# Reading the interface between a minibinder and a cyanobacterial ferredoxin

The target is a 2Fe-2S ferredoxin from Cyanobacteriota, possibly a single domain of the full protein. The site is a stretch of beta strands with the loops and helix beside them, offering a mix of hydrophobic, polar and charged side chains.

Target sequence: MSEPASPSPGMPQRHLVMVCQNRSCLRSGSERVLEQFQQYSCPQRLISASGCMGQCGSGPMVRVFPEGIWYCRVRPQDVKDIVQQHLDQGQPIHRLLHPRFHPPQDAYSFPGHSS

Starting minibinder, 94 residues: GPPPGGGPGNVSNEDPEEAKRAFEQAIEFIKKAIEEIETLEEVKKLKFQVKLLLGFLEDLTSEKVKELKKKLMEEAKELMKKLEELEKKYKAQQ

In silico complex, binder last:
């Protein structure tokens, strides 16, 4: 009775989640954010701490790869949404996106300024 | 589909600076966790995490990160070796 070595589908979606543990992010509660993500560790996602991400003024900071998403001001209660909507369903959480790395559509675009 | 107008379309292998920081920090995190291991279960969990890390590193194909990939693969293999030694130690204690 050998397990069929069903190595699952050829390329399961994998994510690396990095939670900043720099001093500024720790003061904003990122230790609890990391602990919450670790409850969702599984074969398709690696949860890890990170040091300085260069953006700790908007902590707690969370990065998700391979997409290269920057989340900011992440609270422990936000983790479930990130896991279920983004990691499981591919839908980034818009309210947590860091505006400097994920700007909304340019607000200065209006018809009279083209060309 | 059509390209998004010249901006970066793919994220993972097209941003080597981000990959460098992420993988170096993941290795450092694992190194610290190894120093705090006290049980066989912790060893097995960290071996699994190193295997995941090796898988991510193997997916790096950009020529810009070729030397980084080689260095980090060597470091991850050293971590696996240390975890295998710890595994034998804790099995002998059971």
């Amino acid at each position: 009775m050998s397990e069929p070595a069903s190595p699952s589908p050829g390329m399961p979606q994998r994510h690396l989640v990095m939670v900043c543990q720099n001093r500024s992010c720790l003061r904003s509660g990122s230790e609890r954010v990391l602990e919450q993500f670790q409850q969702y560790s599984c074969p398709q996602r690696l949860i890890s701490a990170s040091g300085c991400m260069g953006q700790c003024g908007s902590g707690p900071m969370v990065r998700v790869f391979p997409e290269g998403i920057w989340y900011c001001r992440v609270r422990p209660q936000d983790v479930k949404d990130i896991v279920q909507q983004h990691l499981d369903q591919g839908q980034p959480i818009h309210r947590l996106l860091h505006p400097r790395f994920h700007p909304p559509q340019d607000a200065y675009s209006f018809p009279g300024h083209s060309s | 589909g059509p390209p998004p107008g010249g901006g970066p379309g793919n994220v993972s292998n097209e941003d080597p600076e981000e990959a460098k920081r992420a993988f170096e920090q993941a290795i450092e995190f694992i190194k610290k966790a190894i120093e705090e291991i006290e049980t066989l279960e912790e060893v097995k969990k960290l071996k699994f995490q190193v295997k995941l890390l090796l898988g991510f590193l193997e997916d790096l194909t950009s020529e810009k990160v070729k030397e980084l990939k080689k260095k980090l693969m060597e470091e991850a293999k050293e971590l696996m070796k240390k975890l295998e030694e710890l595994e034998k130690k804790y099995k002998a204690q059971q």

All structures, and all verdicts on whether binding goes up, down or nowhere, are computed rather than measured. Each mutant is made from and compared with the template, meaning the best design so far. At first that is the starting design, which the model cannot place reliably on the target.

## Where the helices face the strands

What L52A produces is tighter predicted binding. The binder now settles into a defined pose, with Ala52 of helix 2 against the target's Pro43, Arg45 and Leu46. There is no trustworthy earlier pose to compare, but a reasonable inference is that leucine is too bulky here and alanine lets the helix approach. L52A goes into the template.

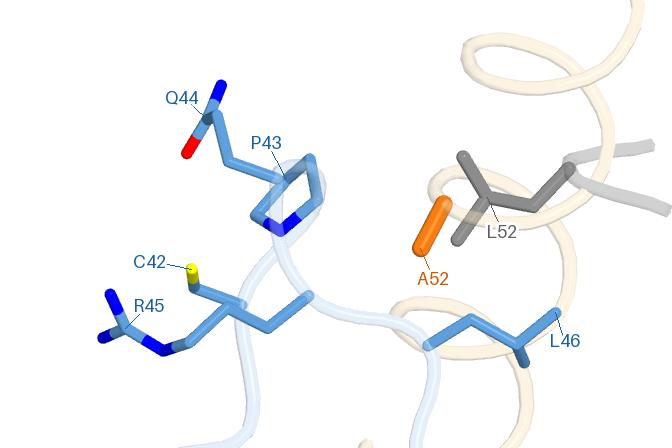
L52A, with the old side chain in gray, the new one in orange and target residues Cys42 to Leu46 in blue. Dashes in these pictures mark polar contacts in a single prediction; the text follows the consensus of the predictions, so the two can differ.

L53E probably impairs binding severely. The binder's Leu53 rests on target Leu46, and with glutamate there the model finds no convincing pose. Burying a carboxylate against a leucine means stripping away its water with nothing offered in return, which is the likely cost. Leu53 stays.

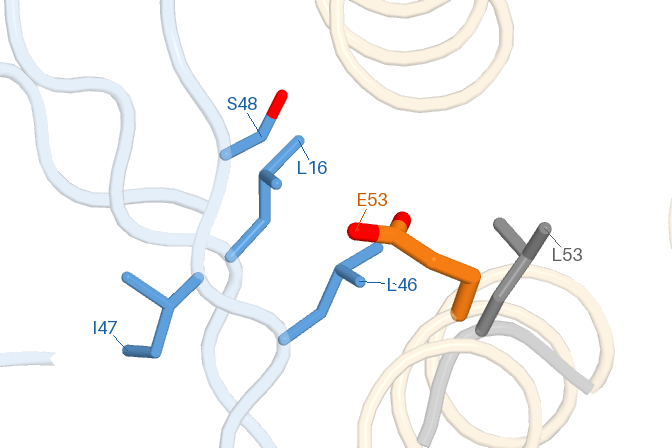
L53E laid onto the earlier design's pose, with target Leu16, Leu46, Ile47 and Ser48.

For E18L, the model reports essentially unaltered binding. Glu18 in binder helix 1 forms a salt bridge with target Arg63, whereas leucine lies against target Met18 and Phe65, and the pose shifts. Binder Ala22 leaves target Phe65 for Met18 and a backbone hydrogen bond to Ser48, binder Phe23 reaches target Leu46, and binder Gln25 loses target Met18 and Ser50. Gains and losses seem to cancel, and the template keeps Glu18.

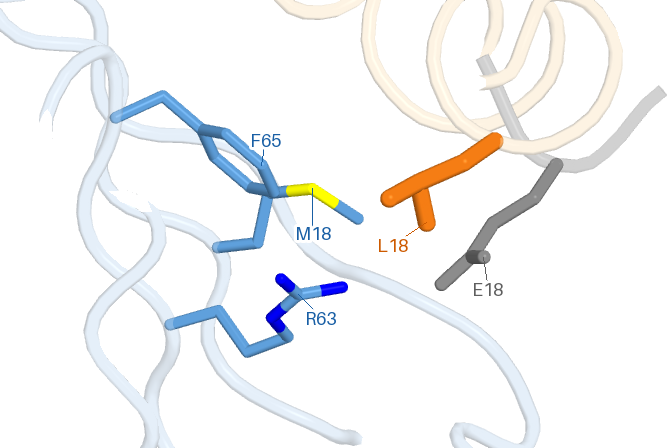
E18L with target Met18, Arg63 and Phe65, the old binder laid onto the new pose.

With A26M, the binder likely ranks far below the template. Ala26 of helix 1 only grazes the target's Leu16, Met18, Leu46 and Ser48, and the methionine mutant cannot be placed with confidence. Light contact need not mean spare room: this gap may fit little more than a methyl group. The mutation is dropped.

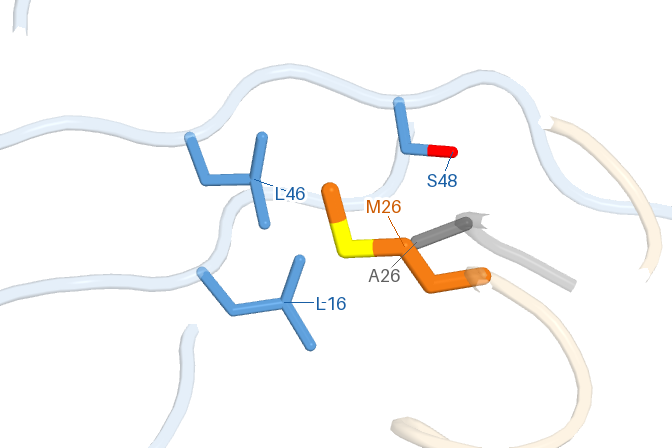
A26M beside target Leu16, Leu46 and Ser48.

## The N-terminal loop and the edges of the site

P2R is computed to neither help nor hurt binding. Position 2 lies in the binder's N-terminal loop, and although the pose shifts, neither proline nor arginine holds a lasting contact with the target. The new charge apparently has no partner, and Pro2 remains.

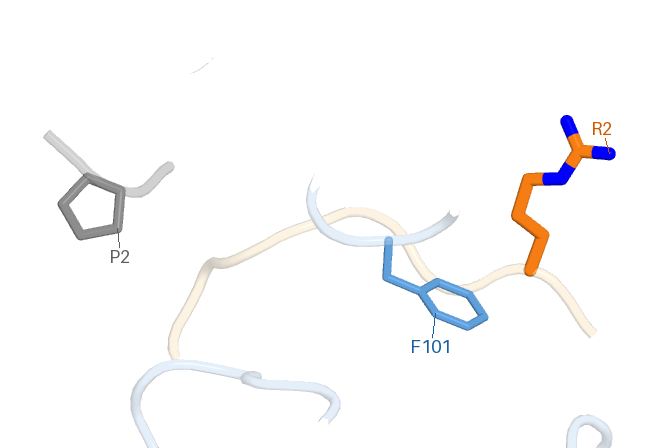
P2R with target Phe101, the old binder superposed on the new pose.

The F48M mutant's predicted affinity rises above the template's. In binder helix 2, both phenylalanine and methionine lean on the target's loop residues Cys42 and Pro43, so the contacts do not explain the gain. The large, rigid phenyl ring may simply be an awkward fit against this loop. F48M is carried forward.

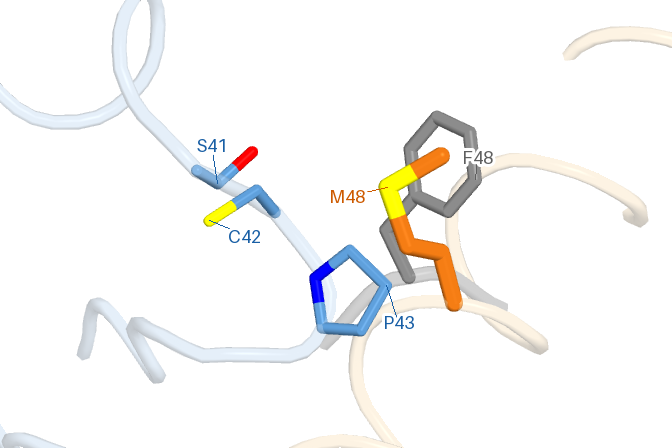
F48M next to target Ser41, Cys42 and Pro43.

What F23Y yields in the model is weaker binding. Phe23 of binder helix 1 just brushes target Leu16, while tyrosine presses on it more fully and the pose moves. Closer contact is not automatically better: accommodating the hydroxyl may nudge the binder into a less favorable position. Phe23 is kept.

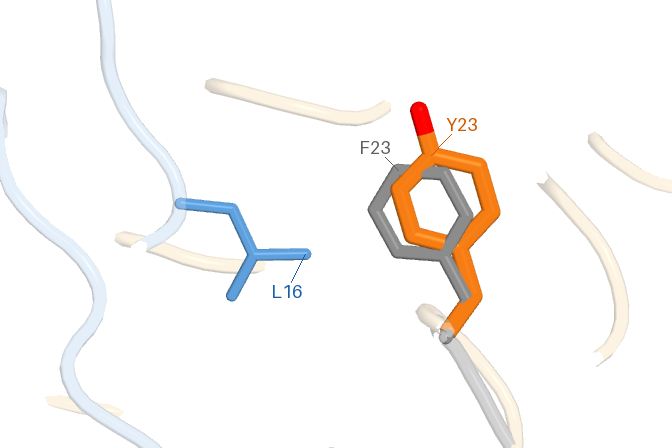
F23Y and target Leu16.

S12L is predicted to improve binding greatly. Ser12, in the loop before binder helix 1, has no stable partner, but leucine sits on target Phe65. Its neighbor Val11 also gains a backbone-to-backbone hydrogen bond with target Pro66 and a contact with target Gly68. Plausibly, a hydrophobic anchor on the aromatic ring holds the loop where its backbone can pair with the target's. S12L joins the template.

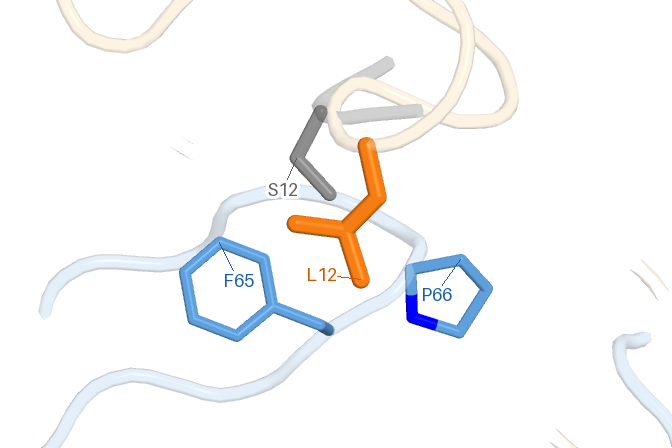
S12L with target Phe65 and Pro66.

## Around the target's Leu46

The model's verdict on I30M is about the same binding as before. Ile30 in binder helix 1 hardly reaches target Leu46, and the longer methionine makes proper contact. That small benefit may be offset by the cost of ordering a flexible side chain. Ile30 stays.

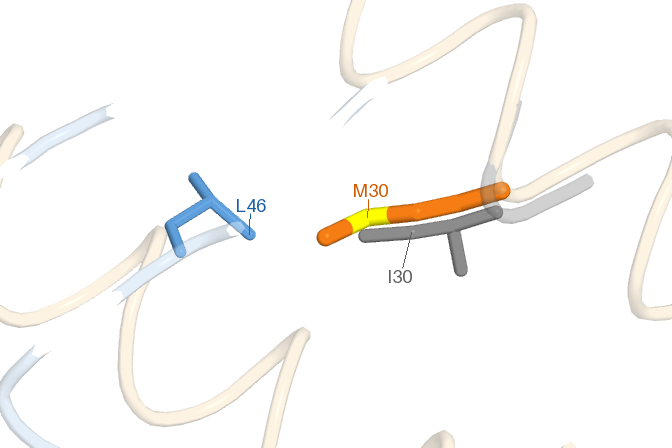
I30M alongside target Leu46.

With Q49L, the binder is expected to fall far behind the template. Gln49 in helix 2 hydrogen-bonds to the backbone of target Arg45 and Ile47 while lying against Leu46. Leucine keeps only the Leu46 contact, and binder Phe29 also loses target Leu34. An amide can both donate and accept hydrogen bonds, which suits exposed strand backbone, whereas leucine probably covers those groups without satisfying them. Gln49 is retained.

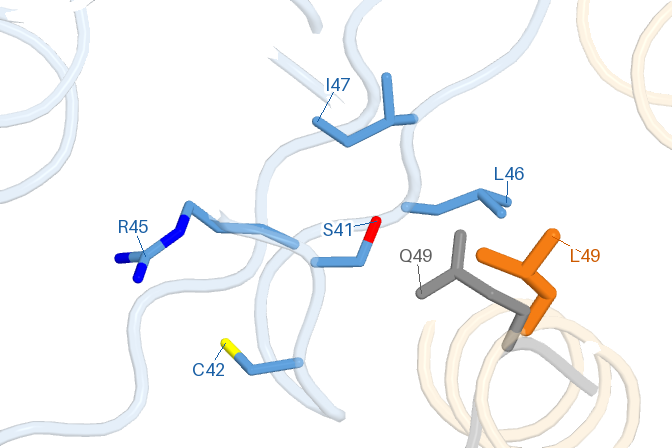
Q49L among target Ser41, Cys42, Arg45, Leu46 and Ile47.

## Along helix 2

When modelled, L54M neither strengthens nor weakens binding. Although it adjoins the binder's Leu53, position 54 makes no persistent target contact with either side chain. Consecutive residues in a helix point about 100 degrees apart, so neighbors can have very different jobs. The template is unchanged.

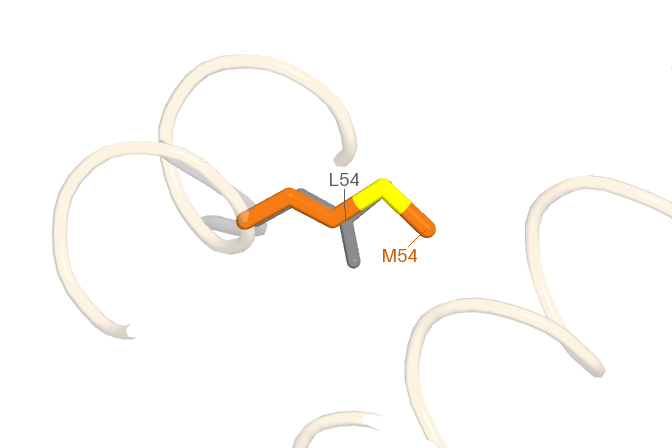
L54M, with no target residue close enough to be drawn.

The F56L mutant's computed affinity climbs above the template's. Phe56 of binder helix 2 touches target Arg14, His15, Leu16, Phe65 and Pro66. Leucine keeps Arg14 through Leu16 and trades the others for Leu46. Meanwhile binder Leu12 picks up target Pro66, and binder Gln25 stops packing against target Ser50. The smaller side chain may fit the strands better while leaving Pro66 to the binder's loop. F56L is adopted.

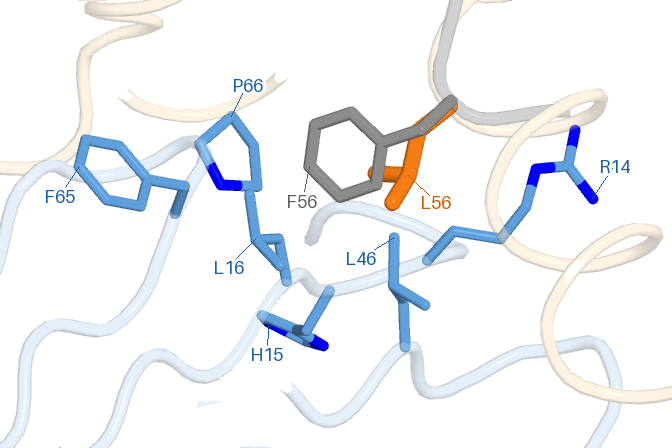
F56L with target Arg14, His15, Leu16, Leu46, Phe65 and Pro66.

What D59N gives is much the same predicted binding. Binder Asp59 forms a salt bridge with target Arg14, which asparagine only skims. Binder Val11 gains contact with target Phe65, and binder Gln25 loses its hydrogen bond to target Ser50. Salt bridges near solvent often contribute little because water competes for both charges, and that may apply here. Asp59 stays.

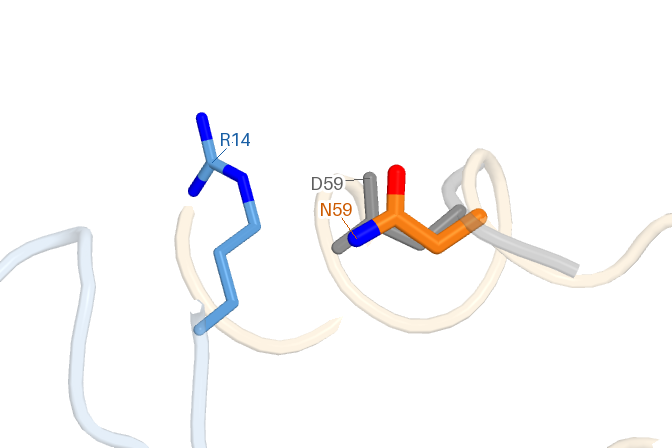
D59N near target Arg14.

G55I probably makes no difference to modelled binding. The backbone of binder Gly55 hydrogen-bonds to target Arg14, and isoleucine replaces that with side-chain packing. Binder Gln25 likewise swaps its hydrogen bond to target Ser50 for simple contact, and binder Met48 reaches target Ser41. There seems to be room for bulk here but no net reward, so Gly55 remains.

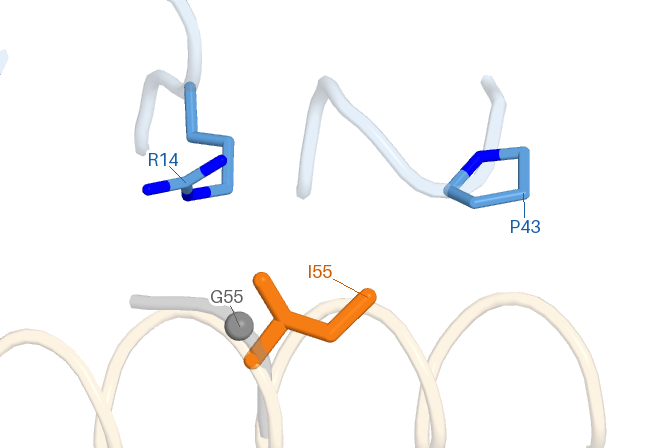
G55I with target Arg14 and Pro43.

For M48H, the prediction is unaltered binding. Binder Met48 rests on target Pro43 in the current template, and histidine does the same. A smaller, more polar ring than the original phenylalanine thus appears acceptable, but the mutation is not taken up.

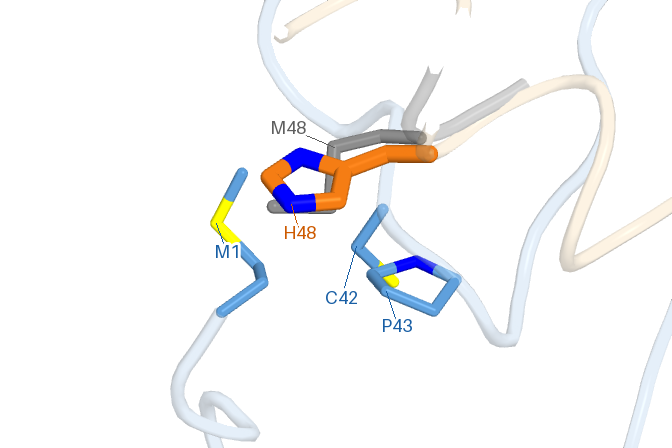
M48H with target Met1, Cys42 and Pro43.

With M48E, the binder likely ranks alongside the template. Glutamate also lies against target Pro43, while binder Gln49 gains a hydrogen bond to the backbone of target Cys42 and binder Gln25 loses its bond to target Ser50. Since methionine, histidine and glutamate fare alike, the earlier gain may owe more to removing phenylalanine than to anything special about methionine. Met48 stays.

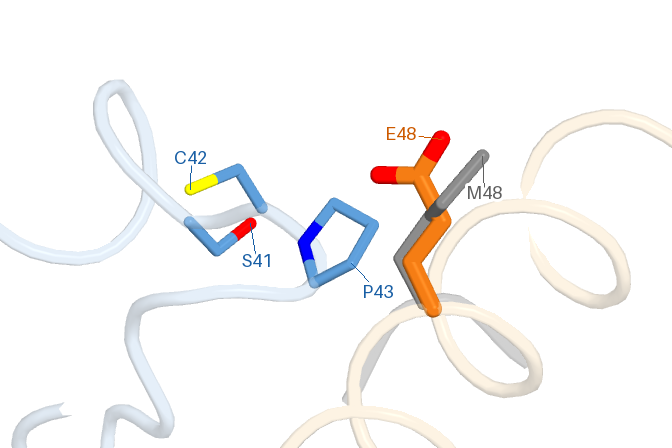
M48E beside target Ser41, Cys42 and Pro43.

## The binder's N-terminal tip

Evaluated in the model, G5H leaves binding about where it is. Neither glycine nor histidine at this binder loop position engages the target consistently. Like P2R, this suggests that the tip of the chain contributes little, and the mutation is left out.

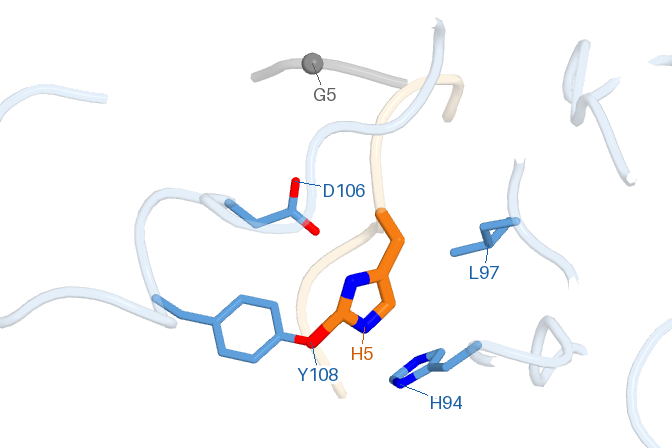
G5H with target His94, Leu97, Asp106 and Tyr108, the old binder laid onto the new pose.

## The whole interface

The best design overall is L52A+F48M+S12L+F56L. It is predicted to bind far better than the starting design, and its interface is modelled with confidence.

Final sequence: GPPPGGGPGNVLNEDPEEAKRAFEQAIEFIKKAIEEIETLEEVKKLKMQVKALLGLLEDLTSEKVKELKKKLMEEAKELMKKLEELEKKYKAQQ

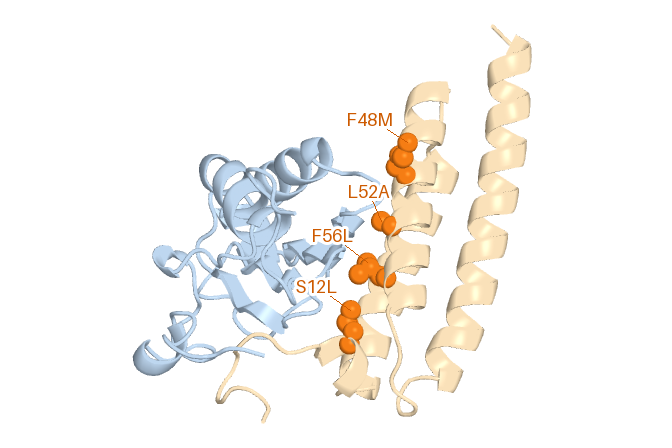
The final complex, with the target in pale blue, the binder in pale orange and the side chains that differ from the start as orange spheres.

The predictions favor a binder whose helix 2 sits close against the target's strands around Leu46. On the binder, that means a small alanine at 52, leucines at 53 and 56, and a glutamine at 49 to hydrogen-bond with the target backbone at Arg45 and Ile47. They also favor a hydrophobic loop anchor: binder Leu12 covers target Phe65 and Pro66, with backbone pairing from the adjacent Val11.

Helix 1 completes the modelled surface. Its Glu18 pairs with target Arg63, Ala22 meets target Phe65, Gln25 reaches target Met18, Ser50 and Gly51, and Phe29 lies on target Leu34, Ser48 and Ala49. Binder positions 18, 30, 55 and 59 tolerate the substitutions tried, so neither salt bridge looks essential by itself, and position 48 accepts methionine, histidine or glutamate.

What the predictions disfavor in the binder is bulk at 26 or 52, phenylalanine at 48 or 56, tyrosine at 23, a negative charge at 53, and a hydrophobic replacement for Gln49 that leaves the target's backbone without its partner.